# Editing a nanobody against a DUF4287 domain-containing protein

The target, a DUF4287 domain-containing protein from Alphaproteobacteria: MSFQAYLDTIQAKTGLDADALKAGADAAGLAIGGVLKPDVKAGQVVAWGKDELGLGHGHAMAVYALLSGQRKPGD

The starting nanobody and first baseline, numbered sequentially: QLQLVESGGGLVQAGGSMRLSCAASGSIIYFAMGWHRQAPGKQRELVAAITPGGTTYDDSVKGRFTISRDNTKNTVYLQMNSLKVEDTAVYYCARLRLSNYRAKYWGQGTQVTVSS

Structure prediction before any mutation:
């Protein structure tokens, strides 16, 4: 499954595209300008994705990959 | 911490209309927002929710109530039309988790009383 396919599934489930995920992370206190704060760990992002967004582990990890800059839309 | 303040409640005759407002202290566009109500002697129940993906309503209010939001003012509204005596309750604004619509933050509530 491509990274974009994960993002598509997240959008279908939550209504949030990549830009909205970044803005939502800002609103949740995990990021500034869509970039994770230095003290935020992968586990915190994954917990947020599961608890707040209702994502499974793989999709929550995809949110982390997006917010950490490891992956980008289209990958 | 998100703060939610409801306003617009009061006394209204059956068949009338009323609009509730909920002012949020921060951005609400990326979350689920909802209105709950608690009638005397009853459990607090979700009445309407609005998410990035759309709106949902309890069956008892469909066609009569409309949830909306103004993201530039961080405000959620509940337009209530064709009010019935059984709509009498304290109405609470809530910020909900998208996952399960359970409330994370609550307002203090506003009383709506519908008289016959």
């Amino acid at each position: 499954m491509s990274f974009q396919a994960y993002l598509d599934t997240i959008q279908a489930k939550t209504g949030l595209d990549a830009d909205a995920l970044k803005a939502g992370a800002d609103a949740a206190g995990l990021a500034i300008g869509g970039v994770l704060k230095p003290d935020v760990k992968a586990g915190q992002v994954v917990a947020w994705g599961k608890d707040e967004l209702g994502l499974g582990h793989g999709h929550a990890m995809a949110v982390y990959a997006l917010l950490s800059g490891q992956r980008k839309p289209g990958d | 911490q998100l703060q939610l303040v409801e306003s617009g409640g009061g006394l209204v005759q059956a068949g009338g209309s009323m609009r509730l407002s909920c002012a949020a202290s921060g951005s609400i566009i990326y979350f689920a927002m909802g209105w709950h109500r608690q009638a005397p002697g009853k459990q607090r129940e979700l009445v309407a929710a609005i998410t990035p993906g759309g709106t949902t309503y309890d069956d008892s209010v469909k066609g009569r109530f409309t949830i909306s939001r103004d993201n530039t003012k961080n405000t959620v509204y509940l337009q209530m039309n064709s009010l019935k005596v059984e709509d009498t309750a304290v109405y609470y604004c809530a910020r909900l988790r998208l996952s399960n619509y359970r409330a994370k933050y609550w307002g203090q509530g506003t009383q709506v009383t519908v008289s016959s």

All structures and all effects on binding were computed, not measured.

## S99D

Our model suggested that S99D, in CDR3, severely hindered recognition of the target. The binder's Ser99 had hydrogen-bonded to the backbone of target Asp51 and shared a backbone-to-backbone hydrogen bond with Glu52. The mutant could not be placed reliably, perhaps because those two acidic residues repelled the new carboxylate. Ser99 was retained.

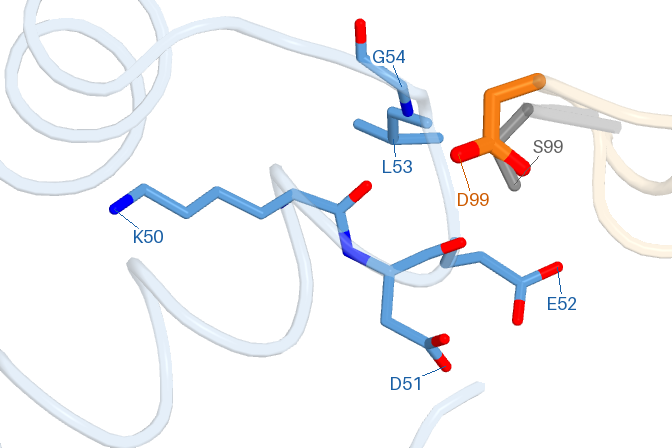
S99D overlaid on the baseline's pose near target Asp51, Glu52 and Leu53, with the old side chain gray, the new one orange and the target blue. The close-ups each come from a single predicted structure, whose polar contacts are dashed; the text counts only contacts that most of the models share.

## R97V

Predicted binding by the R97V mutant trailed that of the baseline. Arg97, in CDR3, had formed a salt bridge with target Asp51 and rested against Glu52. Valine is short and uncharged, so loss of the ion pair was a likely cause. No dependable complex emerged, and the edit was dropped.

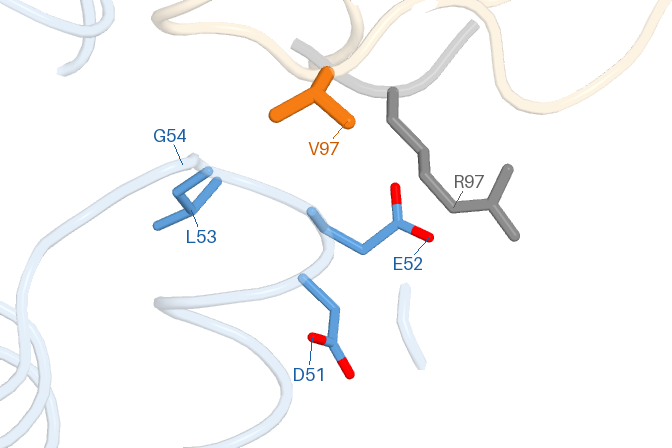
R97V beside target Asp51 and Glu52.

## R97N

Carrying R97N, the nanobody was predicted to underperform the baseline by a wide margin, and its position on the target was uncertain. Asparagine can form hydrogen bonds but cannot replace the salt bridge to target Asp51, which suggested that polarity without positive charge was insufficient. Arg97 stayed.

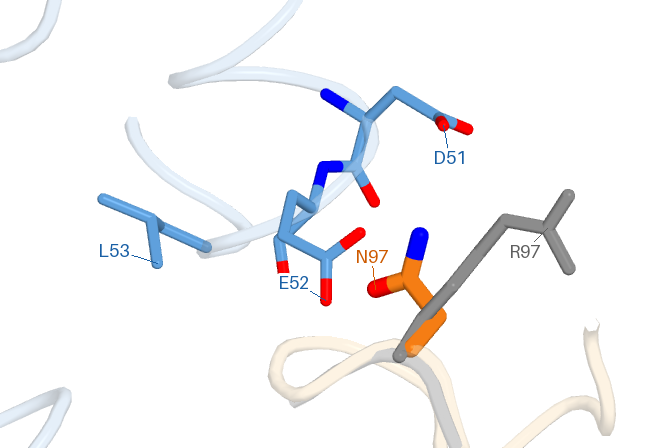
R97N overlaid on the baseline's pose near target Asp51, Glu52 and Leu53.

## L98T

The model output for L98T was greatly impaired binding. Leu98, in CDR3, had lain against target Leu53 while its backbone bonded to that of Glu52. The mutant had no clear binding mode and was discarded. Threonine could in principle keep the backbone bond, so its smaller, more polar side chain was probably a poor partner for Leu53.

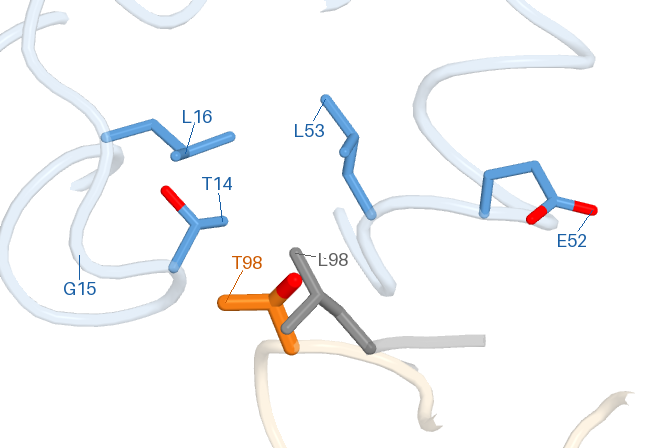
L98T among target Thr14, Leu16, Glu52 and Leu53.

## P52G

Set against the baseline, the P52G mutant was far inferior in computed binding. The binder's Pro52, in CDR2, had nestled against Gly15 and Leu16 in a target loop. Glycine removes the nonpolar ring and loosens the backbone, either of which might explain why no convincing complex was found. Proline was kept.

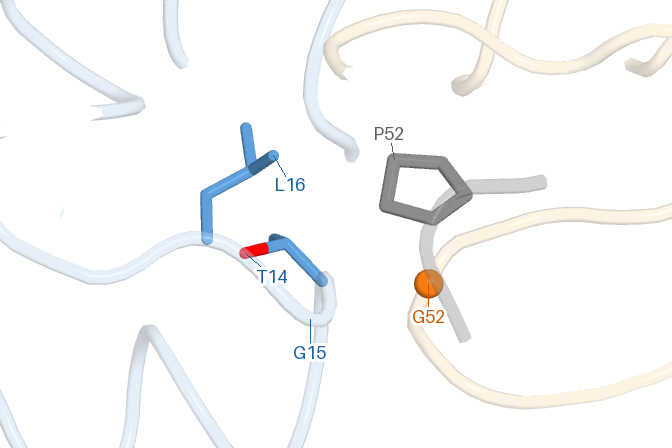
P52G beside target Thr14, Gly15 and Leu16.

## Y30W, P52S and R95N

A mutant built from the baseline with Y30W, P52S and R95N was predicted to be much the weaker binder. Tyr30, in CDR1, had covered Ala20, Ala23 and Gly24 on a target helix. Pro52 had met the target loop, and Arg95, in CDR3, had formed a salt bridge with target Glu52. Added bulk, a lost ring and a lost charge came together, so none could be singled out. The mutant lacked a trustworthy placement and was dropped.

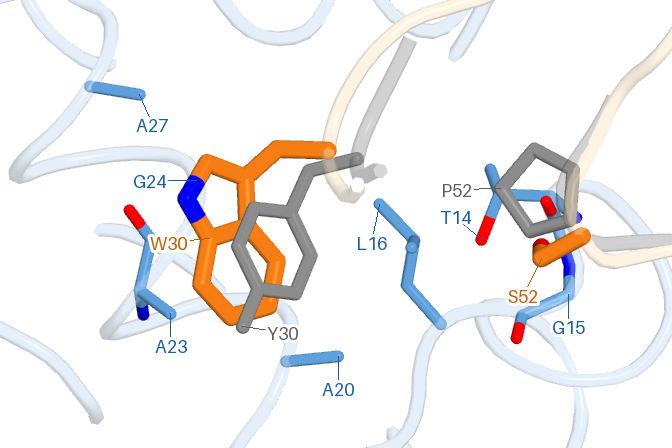
Y30W and P52S overlaid on the baseline's pose near target Gly15, Leu16, Ala20, Ala23 and Gly24.

## F31K

The model suggested that F31K, in CDR1, strongly hindered recognition. Phe31 had leaned on target Ala27 and Glu52. Although lysine might seem a partner for that glutamate, the mutant yielded no reliable complex, possibly because a charge suited the nonpolar surface at Ala27 poorly. The baseline stood.

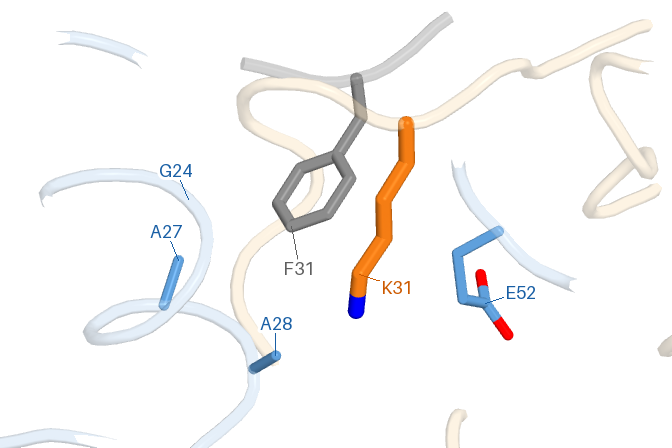
F31K near target Gly24, Ala27, Ala28 and Glu52.

## L96H and S99T

With L96H and S99T in CDR3, modelled binding fell far behind the baseline. Leu96 had only grazed target Glu52, whereas Ser99 had bonded to the backbones of Asp51 and Glu52. Threonine's branch might have crowded those bonds, or histidine might have disturbed the loop, but no credible structure was available to decide. Neither edit was kept.

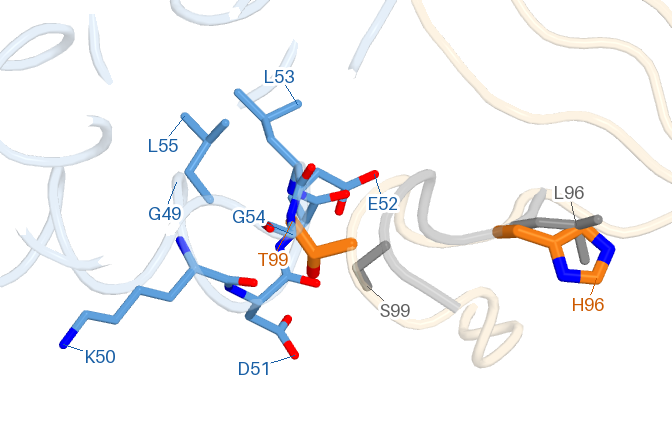
L96H and S99T overlaid on the baseline's pose along target Gly49 to Leu55.

## Y30V and S99A

The nanobody carrying Y30V and S99A outperformed the baseline in predicted binding. Val30 still touched target Ala20 and Ala23, though not Gly24. Ala99 gave up the hydrogen bond to target Asp51, kept the backbone bond with Glu52 and gained contact with Leu53, a suitable neighbor for a methyl group. Elsewhere in CDR3, Lys104 acquired a salt bridge with Glu52. The edits' separate contributions were unknown, and both entered the baseline.

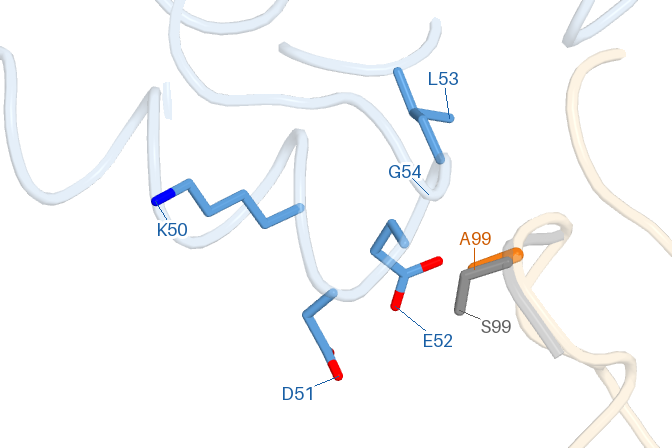
S99A beside target Asp51, Glu52 and Leu53.

## P52G and R95K

For P52G with R95K, the model returned sharply impaired binding. The binder's Pro52 had contacted target Leu16, and Arg95 had paired with target Glu52. The mutant could not be positioned with confidence and was rejected. Because P52G had already been very damaging alone, this said little about whether lysine could replace Arg95.

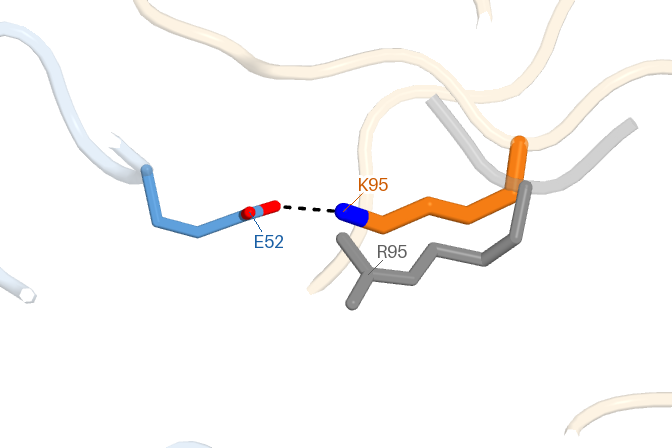
R95K beside target Glu52.

## R97K

Compared with the baseline, the R97K mutant was superior in predicted binding. Arg97 had both pressed against target Asp51 and formed a salt bridge with it, while Lys97 kept just the bridge. Together with the valine and asparagine results, this pointed to a need for positive charge, although the contacts did not explain lysine's advantage. R97K was carried forward.

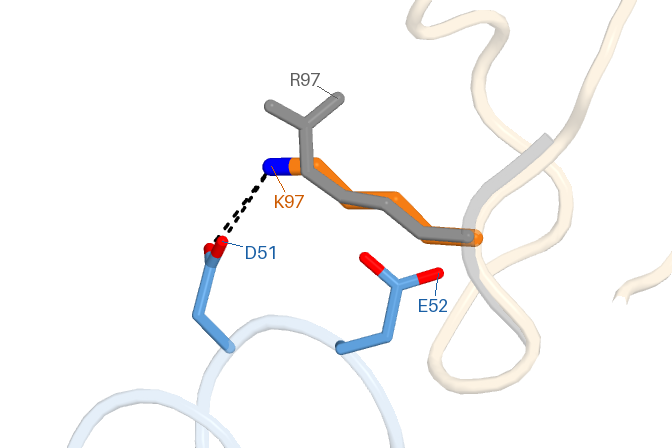
R97K beside target Asp51 and Glu52.

## L98I

The L98I mutant, built on that baseline, was computed to be the stronger binder. Ile98 preserved leucine's contacts with target Leu16 and Leu53 and the backbone bond with Glu52, and it also reached Thr14. Branching closer to the backbone may have fitted this largely nonpolar patch better. The edit was adopted, even though the binder's Lys104 lost its salt bridge with Glu52.

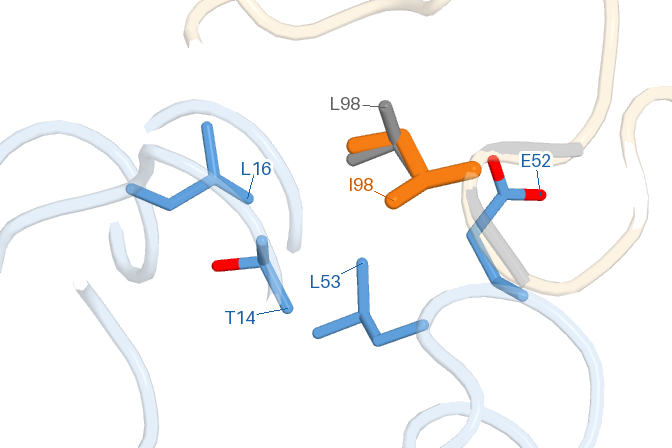
L98I among target Thr14, Leu16, Glu52 and Leu53.

## T56N and I98L

Our model suggested that T56N, combined with the reversion I98L, hindered recognition. Position 56, in CDR2, made no consistent target contact with either side chain. Leu98 lost target Thr14 and the binder's Pro52 lost Gly15, although Val30 gained Leu16 and Lys104 regained its bridge to Glu52. This agreed with a preference for isoleucine, without excluding an effect of T56N. The baseline was unchanged.

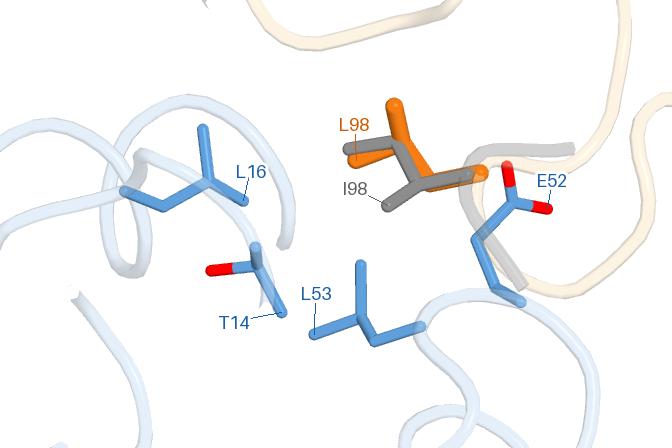
I98L among target Thr14, Leu16, Glu52 and Leu53.

## F31L, T51S and G53R

Predicted binding by the mutant with F31L, T51S and G53R surpassed that of the baseline. In CDR2, Gly53 had only brushed target Thr14 and Gly15, whereas the long Arg53 side chain lay against Lys13 and Thr14, and the residue hydrogen-bonded to the Lys13 backbone. Leu31 retained little of phenylalanine's contact with target Ala27, and binder position 51 had no lasting contact before or after.

Elsewhere, Ile98 gained a further backbone hydrogen bond to target Glu52, Lys104 recovered its salt bridge, and Val30 lost a contact with Gly24 seen in the baseline. Arg53 was a plausible contributor but was not tested alone. All three edits were kept.

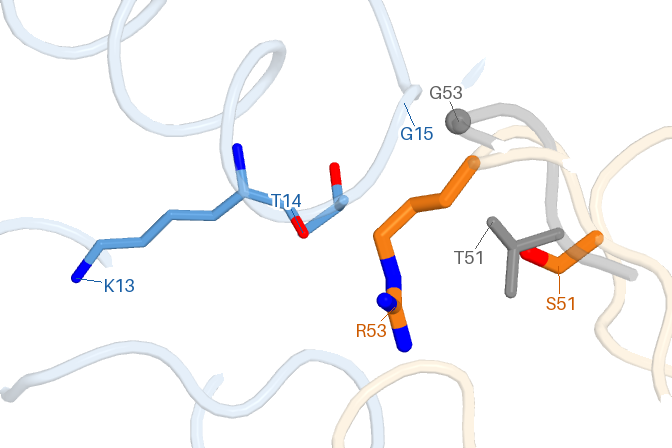
G53R and T51S near target Lys13, Thr14 and Gly15.

## I98P

With I98P, the nanobody was expected to underperform the baseline severely. Ile98 had touched target Thr14, Leu16 and Leu53 while hydrogen-bonding through its backbone to Glu52. Proline lacks an amide hydrogen and constrains the chain, so it probably disrupted both kinds of interaction. No reliable complex was obtained, and Ile98 stayed.

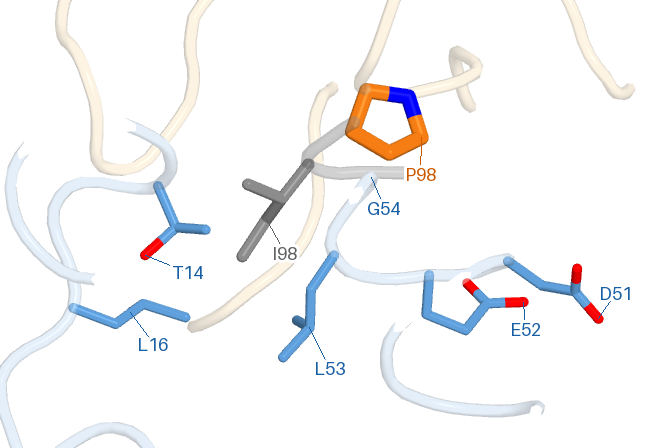
I98P near target Thr14, Leu16, Glu52 and Leu53.

## V30Q and P52L

The model output for V30Q with P52L was essentially unaltered binding. Gln30 touched target Ala23 but no longer Ala20, and the binder's Arg53 stopped resting against Lys13. Leu52 reproduced proline's contacts with target Gly15 and Leu16, suggesting that another nonpolar side chain could serve there. Neither edit was adopted.

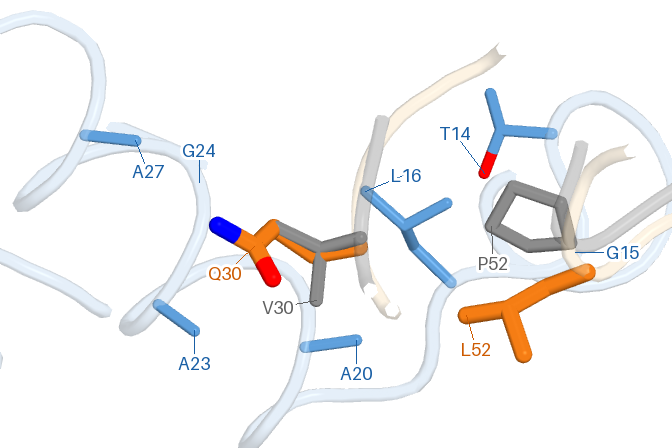
V30Q and P52L near target Gly15, Leu16, Ala20 and Ala23.

## Y30V, F31L, T51S, G53R, R97K, L98I and S99A together

The best design carried these seven edits. It had a confidently modelled interface and was predicted to bind far better than the starting nanobody.

Its sequence: QLQLVESGGGLVQAGGSMRLSCAASGSIIVLAMGWHRQAPGKQRELVAAISPRGTTYDDSVKGRFTISRDNTKNTVYLQMNSLKVEDTAVYYCARLKIANYRAKYWGQGTQVTVSS

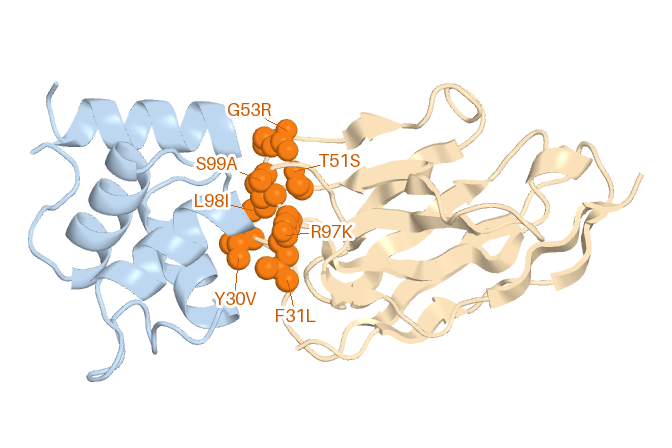
The final complex, with the target pale blue, the binder pale orange and side chains that differ from the start as orange spheres.

The predictions favored a CDR3 that met the target's acidic residues with positive charge: Lys97 paired with Asp51, and Arg95 and Lys104 with Glu52. Between them, Ile98 and the small Ala99 combined backbone bonds to Glu52 with nonpolar contact at target Leu53, and Ile98 extended to Thr14 and Leu16. In CDR2, the favored design set nonpolar Pro52 against target Gly15 and Leu16, and Arg53 against Lys13 and Thr14. In CDR1, valine at 30 and leucine at 31 sufficed without aromatic rings, though both arrived alongside other edits.

On the binder, the predictions argued against neutral replacements at 97, threonine or proline at 98, a negative charge at 99, glycine at 52 and lysine at 31.